Scientist: What surface does this minibinder cover on its target, the UPF0102 protein GCM10011498_15350 from Rhodobacterales?

The target sequence is: MDRATTGKISFLKGQAAEGQVAQAYERNGFEIVDRRWKSKEGEIDLVARHKGKLYFIEVKASKTFETAVQQITPRQQKRIHNCALQYLAEKTGHLDVDCRFDAALVDSAGRIKILPGALLAA

The starting binder is: MEKYKVIVRNKEDGTSKEIVLKDGEAYIYMFDENGEPYAEMEPEYSVGEKVAEDAFKDPKFETEKIDL

In silico complex, binder last:
Amino acid sequence: MDRATTGKISFLKGQAAEGQVAQAYERNGFEIVDRRWKSKEGEIDLVARHKGKLYFIEVKASKTFETAVQQITPRQQKRIHNCALQYLAEKTGHLDVDCRFDAALVDSAGRIKILPGALLAA
Amino acid sequence: MEKYKVIVRNKEDGTSKEIVLKDGEAYIYMFDENGEPYAEMEPEYSVGEKVAEDAFKDPKFETEKIDL
């Protein structure tokens, strides 16, 4: 298997990874309420709701979980937090809504590792 | 310190999960409708207790508690 083929397969799995993560949350009783929600501050990959609490989910796809987790940087975490504040203001009108920030890692085999609360809410 | 496992089956899609609770942490392993593992969740005390509690309350889930 050559590198070009491997790279193309990883790219296509990365584009499907958000759907796989959304399905994993739905299988666990969550409702996906938004996908790829954009603001001037950035983009949130998935927004889920469960029992009145909102979950802002970032999907990181790579060959391994180890390389996927390296995509989580302090700068990205700050952008996601600011984007979530815009989401809360627009969708609920309140900034004091109970929420959590999760990371979901997807490897090249399509396996998922959920890191609950891994993105700081500050 | 209490140690137990909760097996949760989603009656709507046939998926399942095992929530292993010990020492205030939860280890969650998730299986598709064919019994194949597709996901796992890193341990987090508050998350694990909430996931188990929510499964007991939701009629679309069938649960079984197994003391360890």

Colleague: It covers the edge of a target sheet and the adjacent helix, pairing its own fourth strand with that edge. All structures and outcomes here are predictions, untested by experiment. Each trial is compared with the parent sequence, the best design so far.

Scientist: What's the likely effect of glycine in place of the binder's Glu40?

Colleague: Likely a large loss in binding. Glu40, in the pairing strand, makes backbone hydrogen bonds with target Ile112 and Ile114 and rests against Lys113. The variant has no reliable pose, perhaps because flexible glycine favors strands poorly.

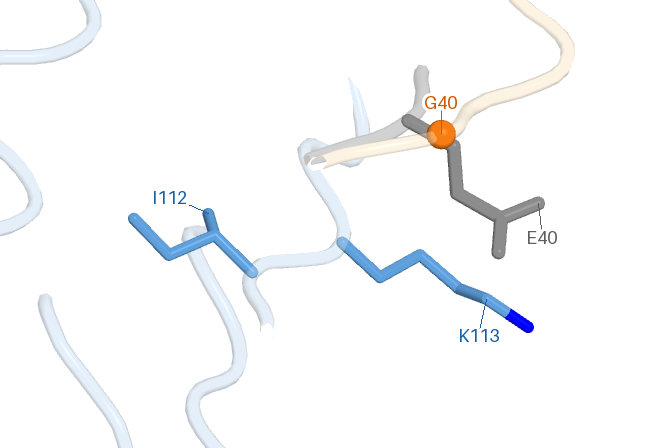
Glycine (orange) in place of Glu40 (gray), overlaid on the parent pose, with target Ile112 and Lys113 (blue). In every panel, a dashed line is a polar contact in that particular model; the text goes by what most predictions agree on, which may be fewer bonds.

Scientist: What is the expected outcome of glutamate in place of Tyr38 with proline in place of Asp54?

Colleague: Probably diminished binding. Tyr38 pairs with target Ile112 and covers Ala24 and Arg27, while Asp54, in the binder's helix, grazes target Lys51. The variant's placement is uncertain. Losing the ring or straining the helix could each contribute.

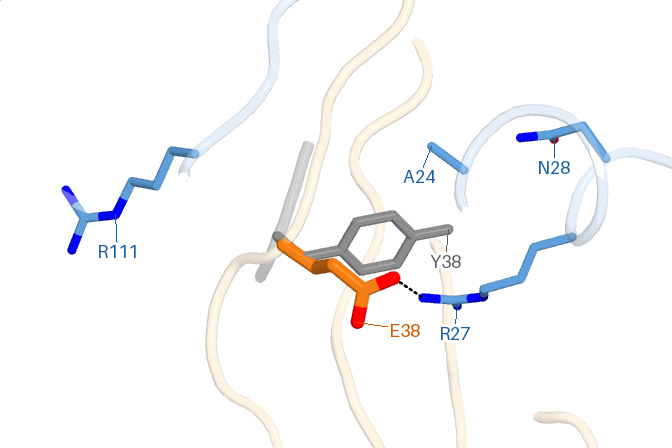
Glutamate in place of Tyr38, with target Ala24, Arg27, Asn28 and Arg111.

Scientist: If serine in place of Ala39 were the only difference, would binding remain the same?

Colleague: No, it is predicted to fall sharply. Ala39, in the pairing strand, touches target Ile112, and serine leaves no dependable pose. A hydroxyl may suit that nonpolar neighbor poorly.

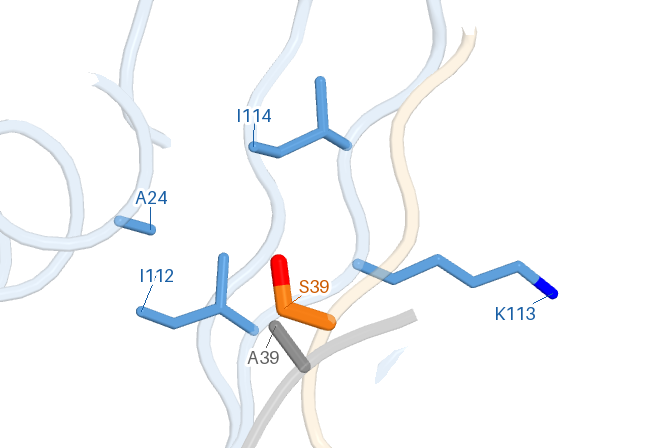
Serine in place of Ala39, with target Ala24, Ile112 and Ile114.

Scientist: Is binding worse or better with proline in place of Glu42?

Colleague: Better, as modelled, so it carries forward. Glu42 pairs with target Ile114 and touches Leu115. Proline lacks an amide hydrogen and gives up that pairing, but lies against target Ile114 and Pro116.

The pose also shifts. Binder Lys17 gains a hydrogen bond to the backbone of target Arg27, and binder Ile28 and Met30 reach target Asn28 and Ala24, respectively. Binder Glu33 loses its salt bridge to Arg27, and binder Tyr38 leaves the target helix. The gain may reflect this whole rearrangement.

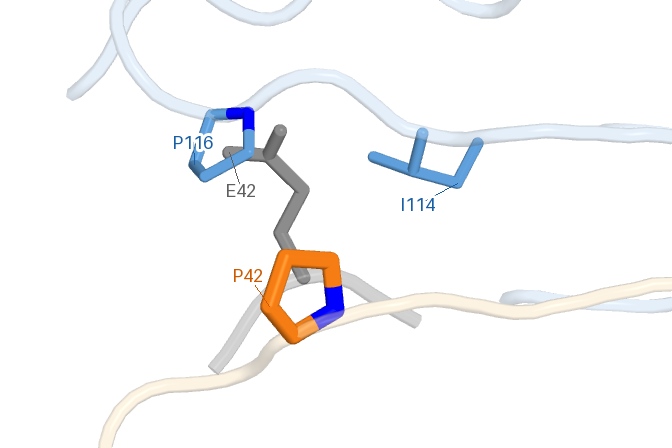
Proline in place of Glu42, the old binder overlaid on the new pose, with target Ile114 and Pro116.

Scientist: Does tryptophan in place of Met41 weaken or strengthen binding?

Colleague: It weakens predicted binding. Met41 reaches from the pairing strand to target Tyr25, Asn28 and Ile114. Tryptophan adds target Ala24 and Phe30, but binder Lys17, Glu40 and Glu44 lose their respective bonds to target Asn28, Ile114 and Lys53. The bulky ring may push these partners apart.

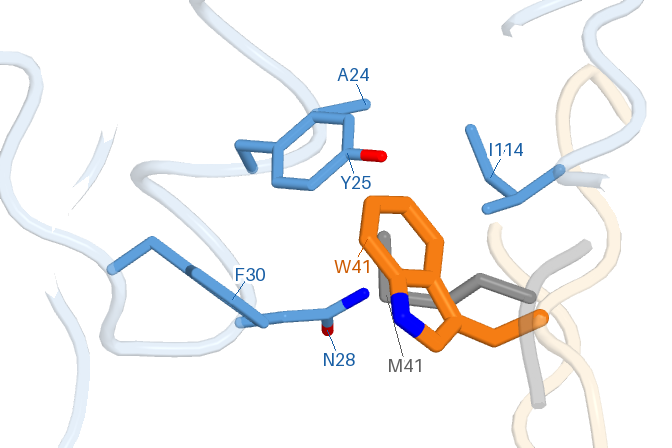
Tryptophan in place of Met41, with target Ala24, Tyr25, Asn28, Phe30 and Ile114.

Scientist: Is phenylalanine in place of Val47 an improvement or a regression?

Colleague: A large predicted regression. Val47, in the binder's helix, nestles against target Phe30 and His50. With phenylalanine no convincing complex emerges, suggesting too little room for a ring.

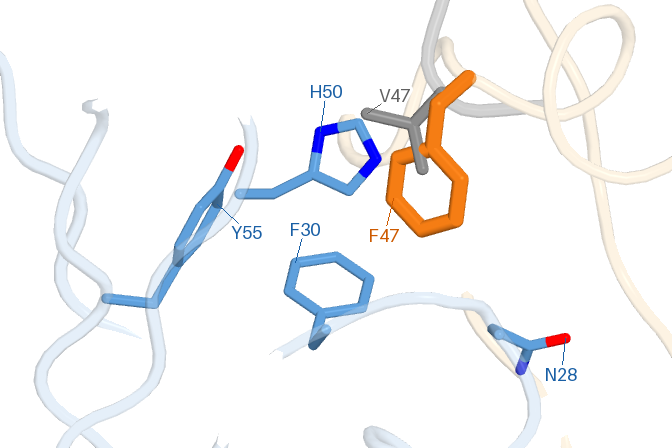
Phenylalanine in place of Val47, overlaid on the parent pose, with target Phe30 and His50.

Scientist: What's the likely effect of asparagine in place of Val47?

Colleague: Likely a large loss in binding, with no reliable pose. Asparagine is nearer valine's size but polar, so the patch at target Phe30 and His50 seems to want something both compact and hydrophobic.

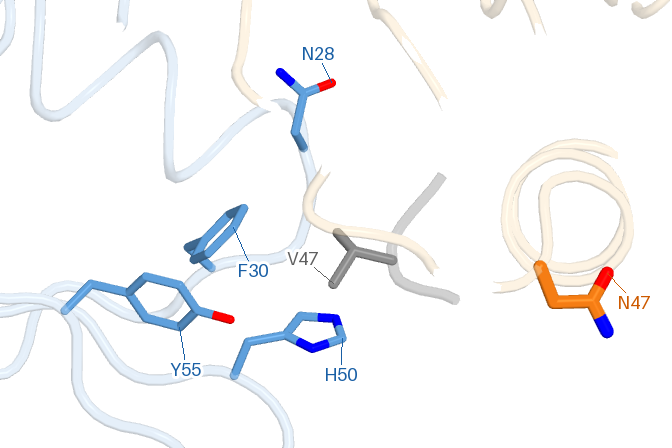
Asparagine in place of Val47, overlaid on the parent pose, with target Phe30 and His50.

Scientist: What is the expected outcome of glycine in place of Ala39?

Colleague: Probably greatly diminished binding. The methyl group beside target Ile112 disappears, and the binder's position becomes uncertain. Lost packing and a looser strand are both plausible causes.

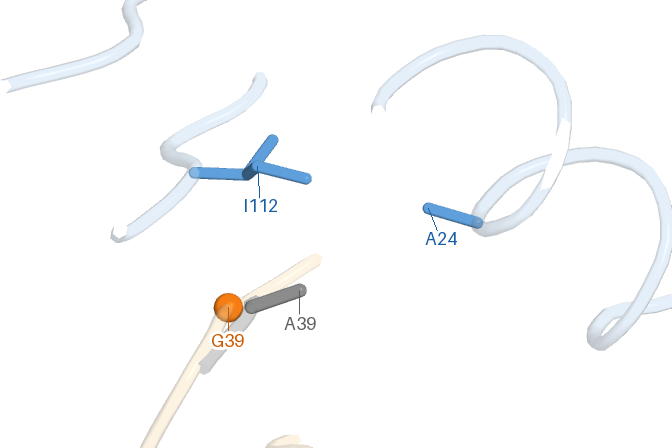
Glycine in place of Ala39, with target Ala24 and Ile112.

Scientist: With only leucine in place of Pro43, would binding remain the same?

Colleague: No, it is predicted to increase greatly, and this becomes the parent sequence. Pro43 has no lasting target contact, whereas leucine reaches from the pairing strand to target Phe30. Binder Met41 also trades target Asn28 for Ala24. Covering the aromatic ring probably helps, and removing proline may relax the strand.

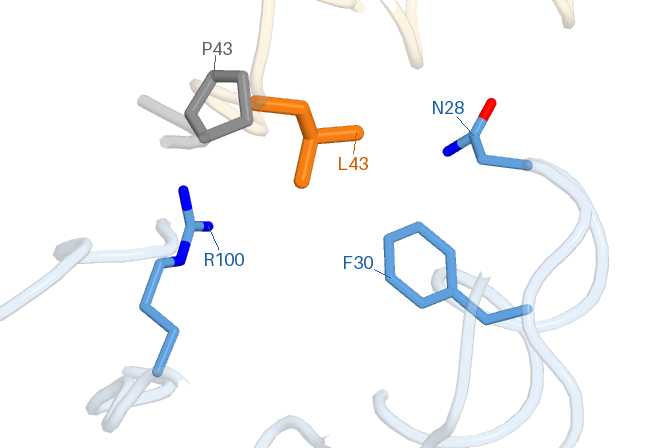
Leucine in place of Pro43, with target Asn28, Phe30 and Arg100.

Scientist: Is binding worse or better with threonine in place of Tyr27?

Colleague: Neither; predicted binding is about unchanged. Neither residue at this third-strand position steadily touches the target, and tyrosine stays.

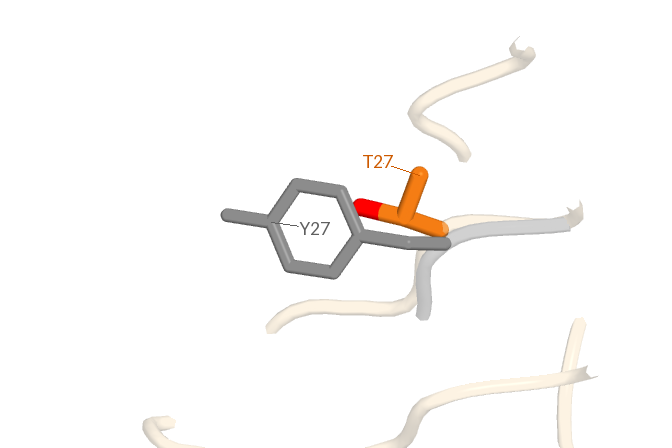
Threonine in place of Tyr27, with no target residue near enough to draw.

Scientist: Does methionine in place of Ala39 weaken or strengthen binding?

Colleague: It greatly weakens modelled binding. Alanine now only brushes target Ile112, while methionine contacts Ala24, Ile112 and Ile114. However, binder Met30 and Met41 lose target Ala24, and binder Lys50 loses target Lys51. The longer chain seems to displace its neighbors. Alongside serine and glycine, this suggests a space suited to a methyl group.

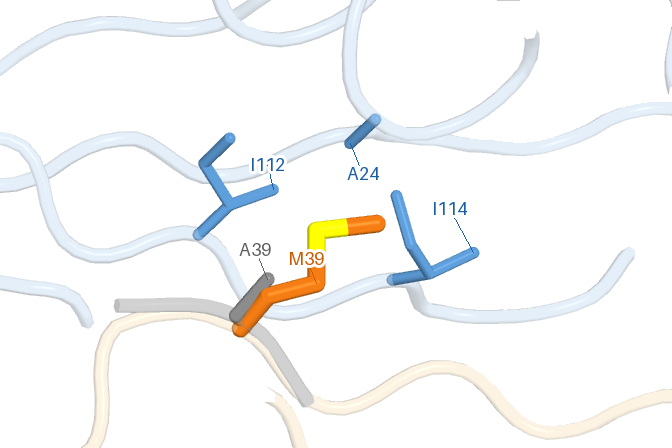
Methionine in place of Ala39, with target Ala24, Ile112 and Ile114.

Scientist: Is glutamine in place of Glu44, with histidine in place of Val51, an improvement or a regression?

Colleague: A large computed regression, without a trustworthy pose. Glu44, in the pairing strand, forms salt bridges with target Lys53 and Arg100 and a hydrogen bond to Tyr55. Helical Val51 touches target Asn28. Glutamine removes the charge and histidine adds polar bulk, but their effects cannot be separated.

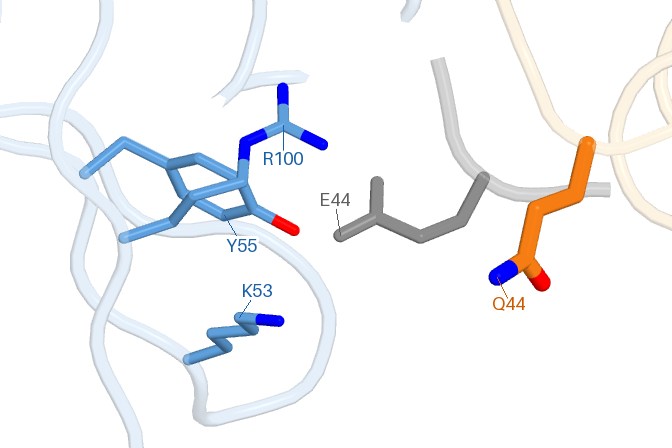
Glutamine in place of Glu44, with target Lys53, Tyr55 and Arg100.

Scientist: What's the likely effect of leucine in place of Pro42 with glutamate in place of Phe56?

Colleague: Likely a gain in binding, and both replacements join the parent sequence. Leucine restores backbone pairing with target Ile114, touches Leu115 and Pro116, and keeps proline's backbone hydrogen bond to Arg100. Binder Glu40 and Glu44 gain packing against target Lys113 and Arg100, respectively. Helical position 56 has no steady target contact either way. Restored pairing is a plausible explanation, though neither replacement is tried alone.

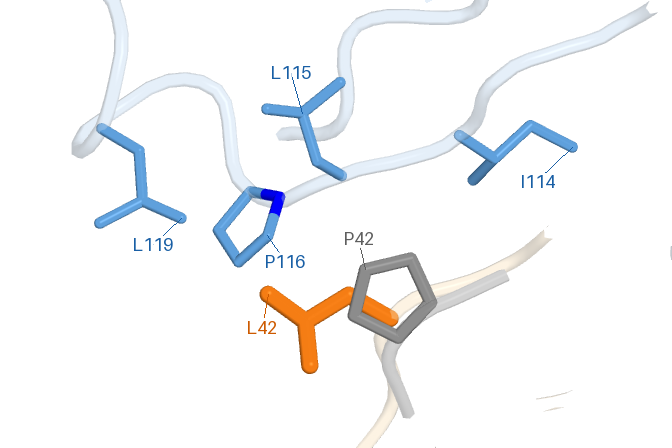
Leucine in place of Pro42, with target Ile114, Leu115, Pro116 and Leu119.

Scientist: What is the expected outcome of glycine in place of Ala39 with lysine in place of Leu43?

Colleague: Probably greatly diminished binding, with no dependable pose. Alanine's light touch on target Ile112 goes, and a charged chain replaces leucine beside target Phe30. Glycine alone does badly in an earlier parent sequence, so lysine's share is unknown.

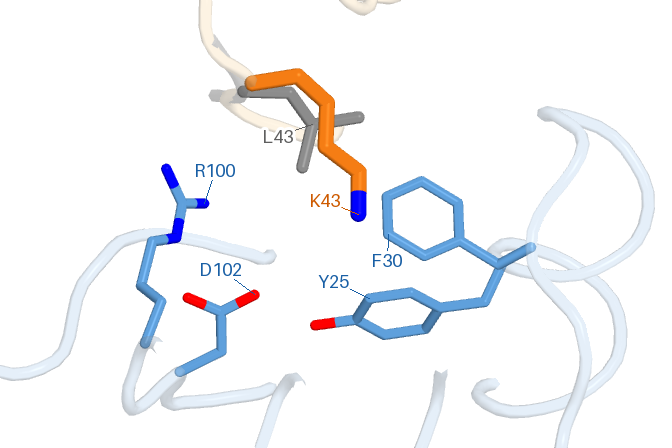
Lysine in place of Leu43, overlaid on the parent pose, with target Tyr25, Phe30, Arg100 and Asp102.

Scientist: If tryptophan in place of Met30 were the only difference, would binding remain the same?

Colleague: No, it is expected to drop steeply. Met30, in the third strand, lies against target Ala24 and Arg27. The variant cannot be placed reliably; perhaps a rigid double ring fits this helix face less readily than flexible methionine.

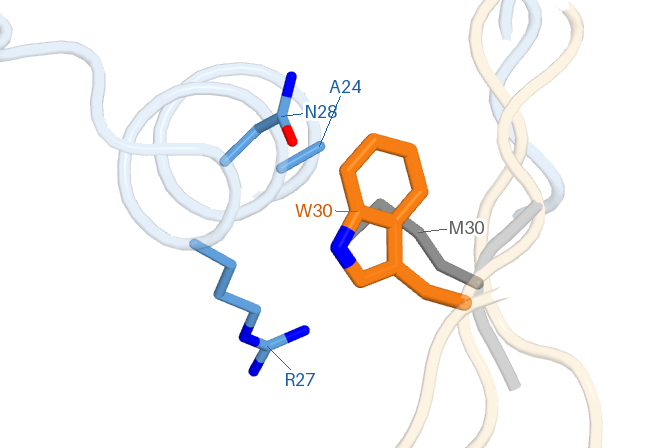
Tryptophan in place of Met30, with target Ala24, Arg27 and Asn28.

Scientist: Is binding worse or better with glutamine in place of Glu40?

Colleague: Neither; it is predicted to be about the same, so glutamate stays. Both pair with target Ile112 and Ile114 and touch Lys113. Given the glycine result, a side chain that supports the strand seems more important than charge.

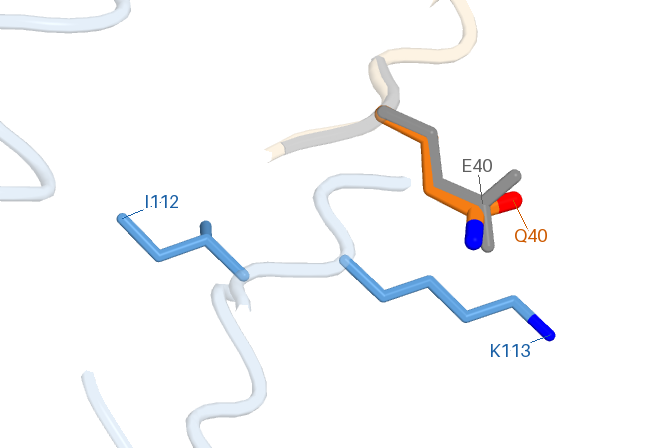
Glutamine in place of Glu40, with target Ile112 and Lys113.

Scientist: Does glutamine in place of Met41 weaken or strengthen binding?

Colleague: It weakens predicted binding. Glutamine keeps target Ile114 and hydrogen-bonds to Asn28, which binder Met30 now also touches, but it loses target Ala24 and Tyr25. The polar bond apparently cannot repay that hydrophobic packing.

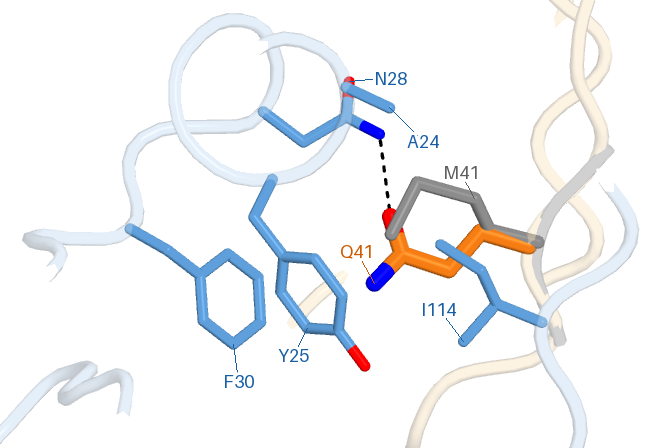
Glutamine in place of Met41, with target Ala24, Tyr25, Asn28 and Ile114.

Scientist: Which design comes out best overall?

Colleague: The one with leucine in place of both Glu42 and Pro43, and glutamate in place of Phe56. Its interface is modelled with confidence, and its predicted binding is far better than the starting binder's.

Its sequence is: MEKYKVIVRNKEDGTSKEIVLKDGEAYIYMFDENGEPYAEMLLEYSVGEKVAEDAEKDPKFETEKIDL

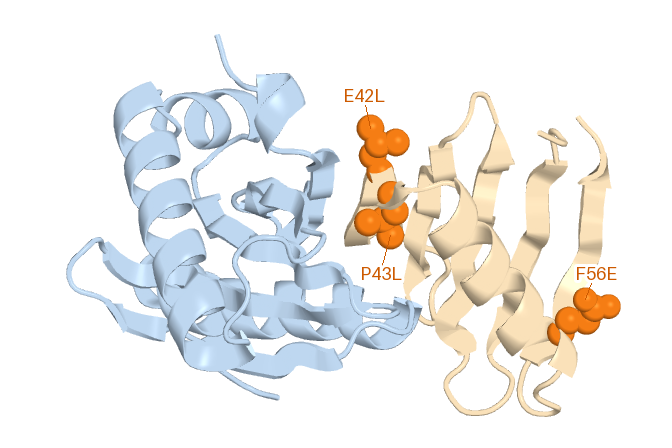
The final complex, with the target pale blue, the binder pale orange and side chains that differ from the start as orange spheres.

Scientist: What does this target want from a binder?

Colleague: The predictions favor a strand whose positions 38, 40 and 42 pair with the backbone of target Ile112 and Ile114. Along it, they favor alanine at 39, glutamate or glutamine at 40, flexible, hydrophobic methionine at 41, and leucine at 43 against target Phe30. Leucine at 42 and an acid at 44, facing target Lys53 and Arg100, also look suitable, though that evidence comes from paired replacements. Beside the strand, they favor methionine at 30 and compact, nonpolar valine at 47.

They disfavor glycine at 39 or 40, polar replacements at 39, 41 or 47, and extra bulk at 30, 39, 41 or 47, even where the larger side chain gains contacts of its own.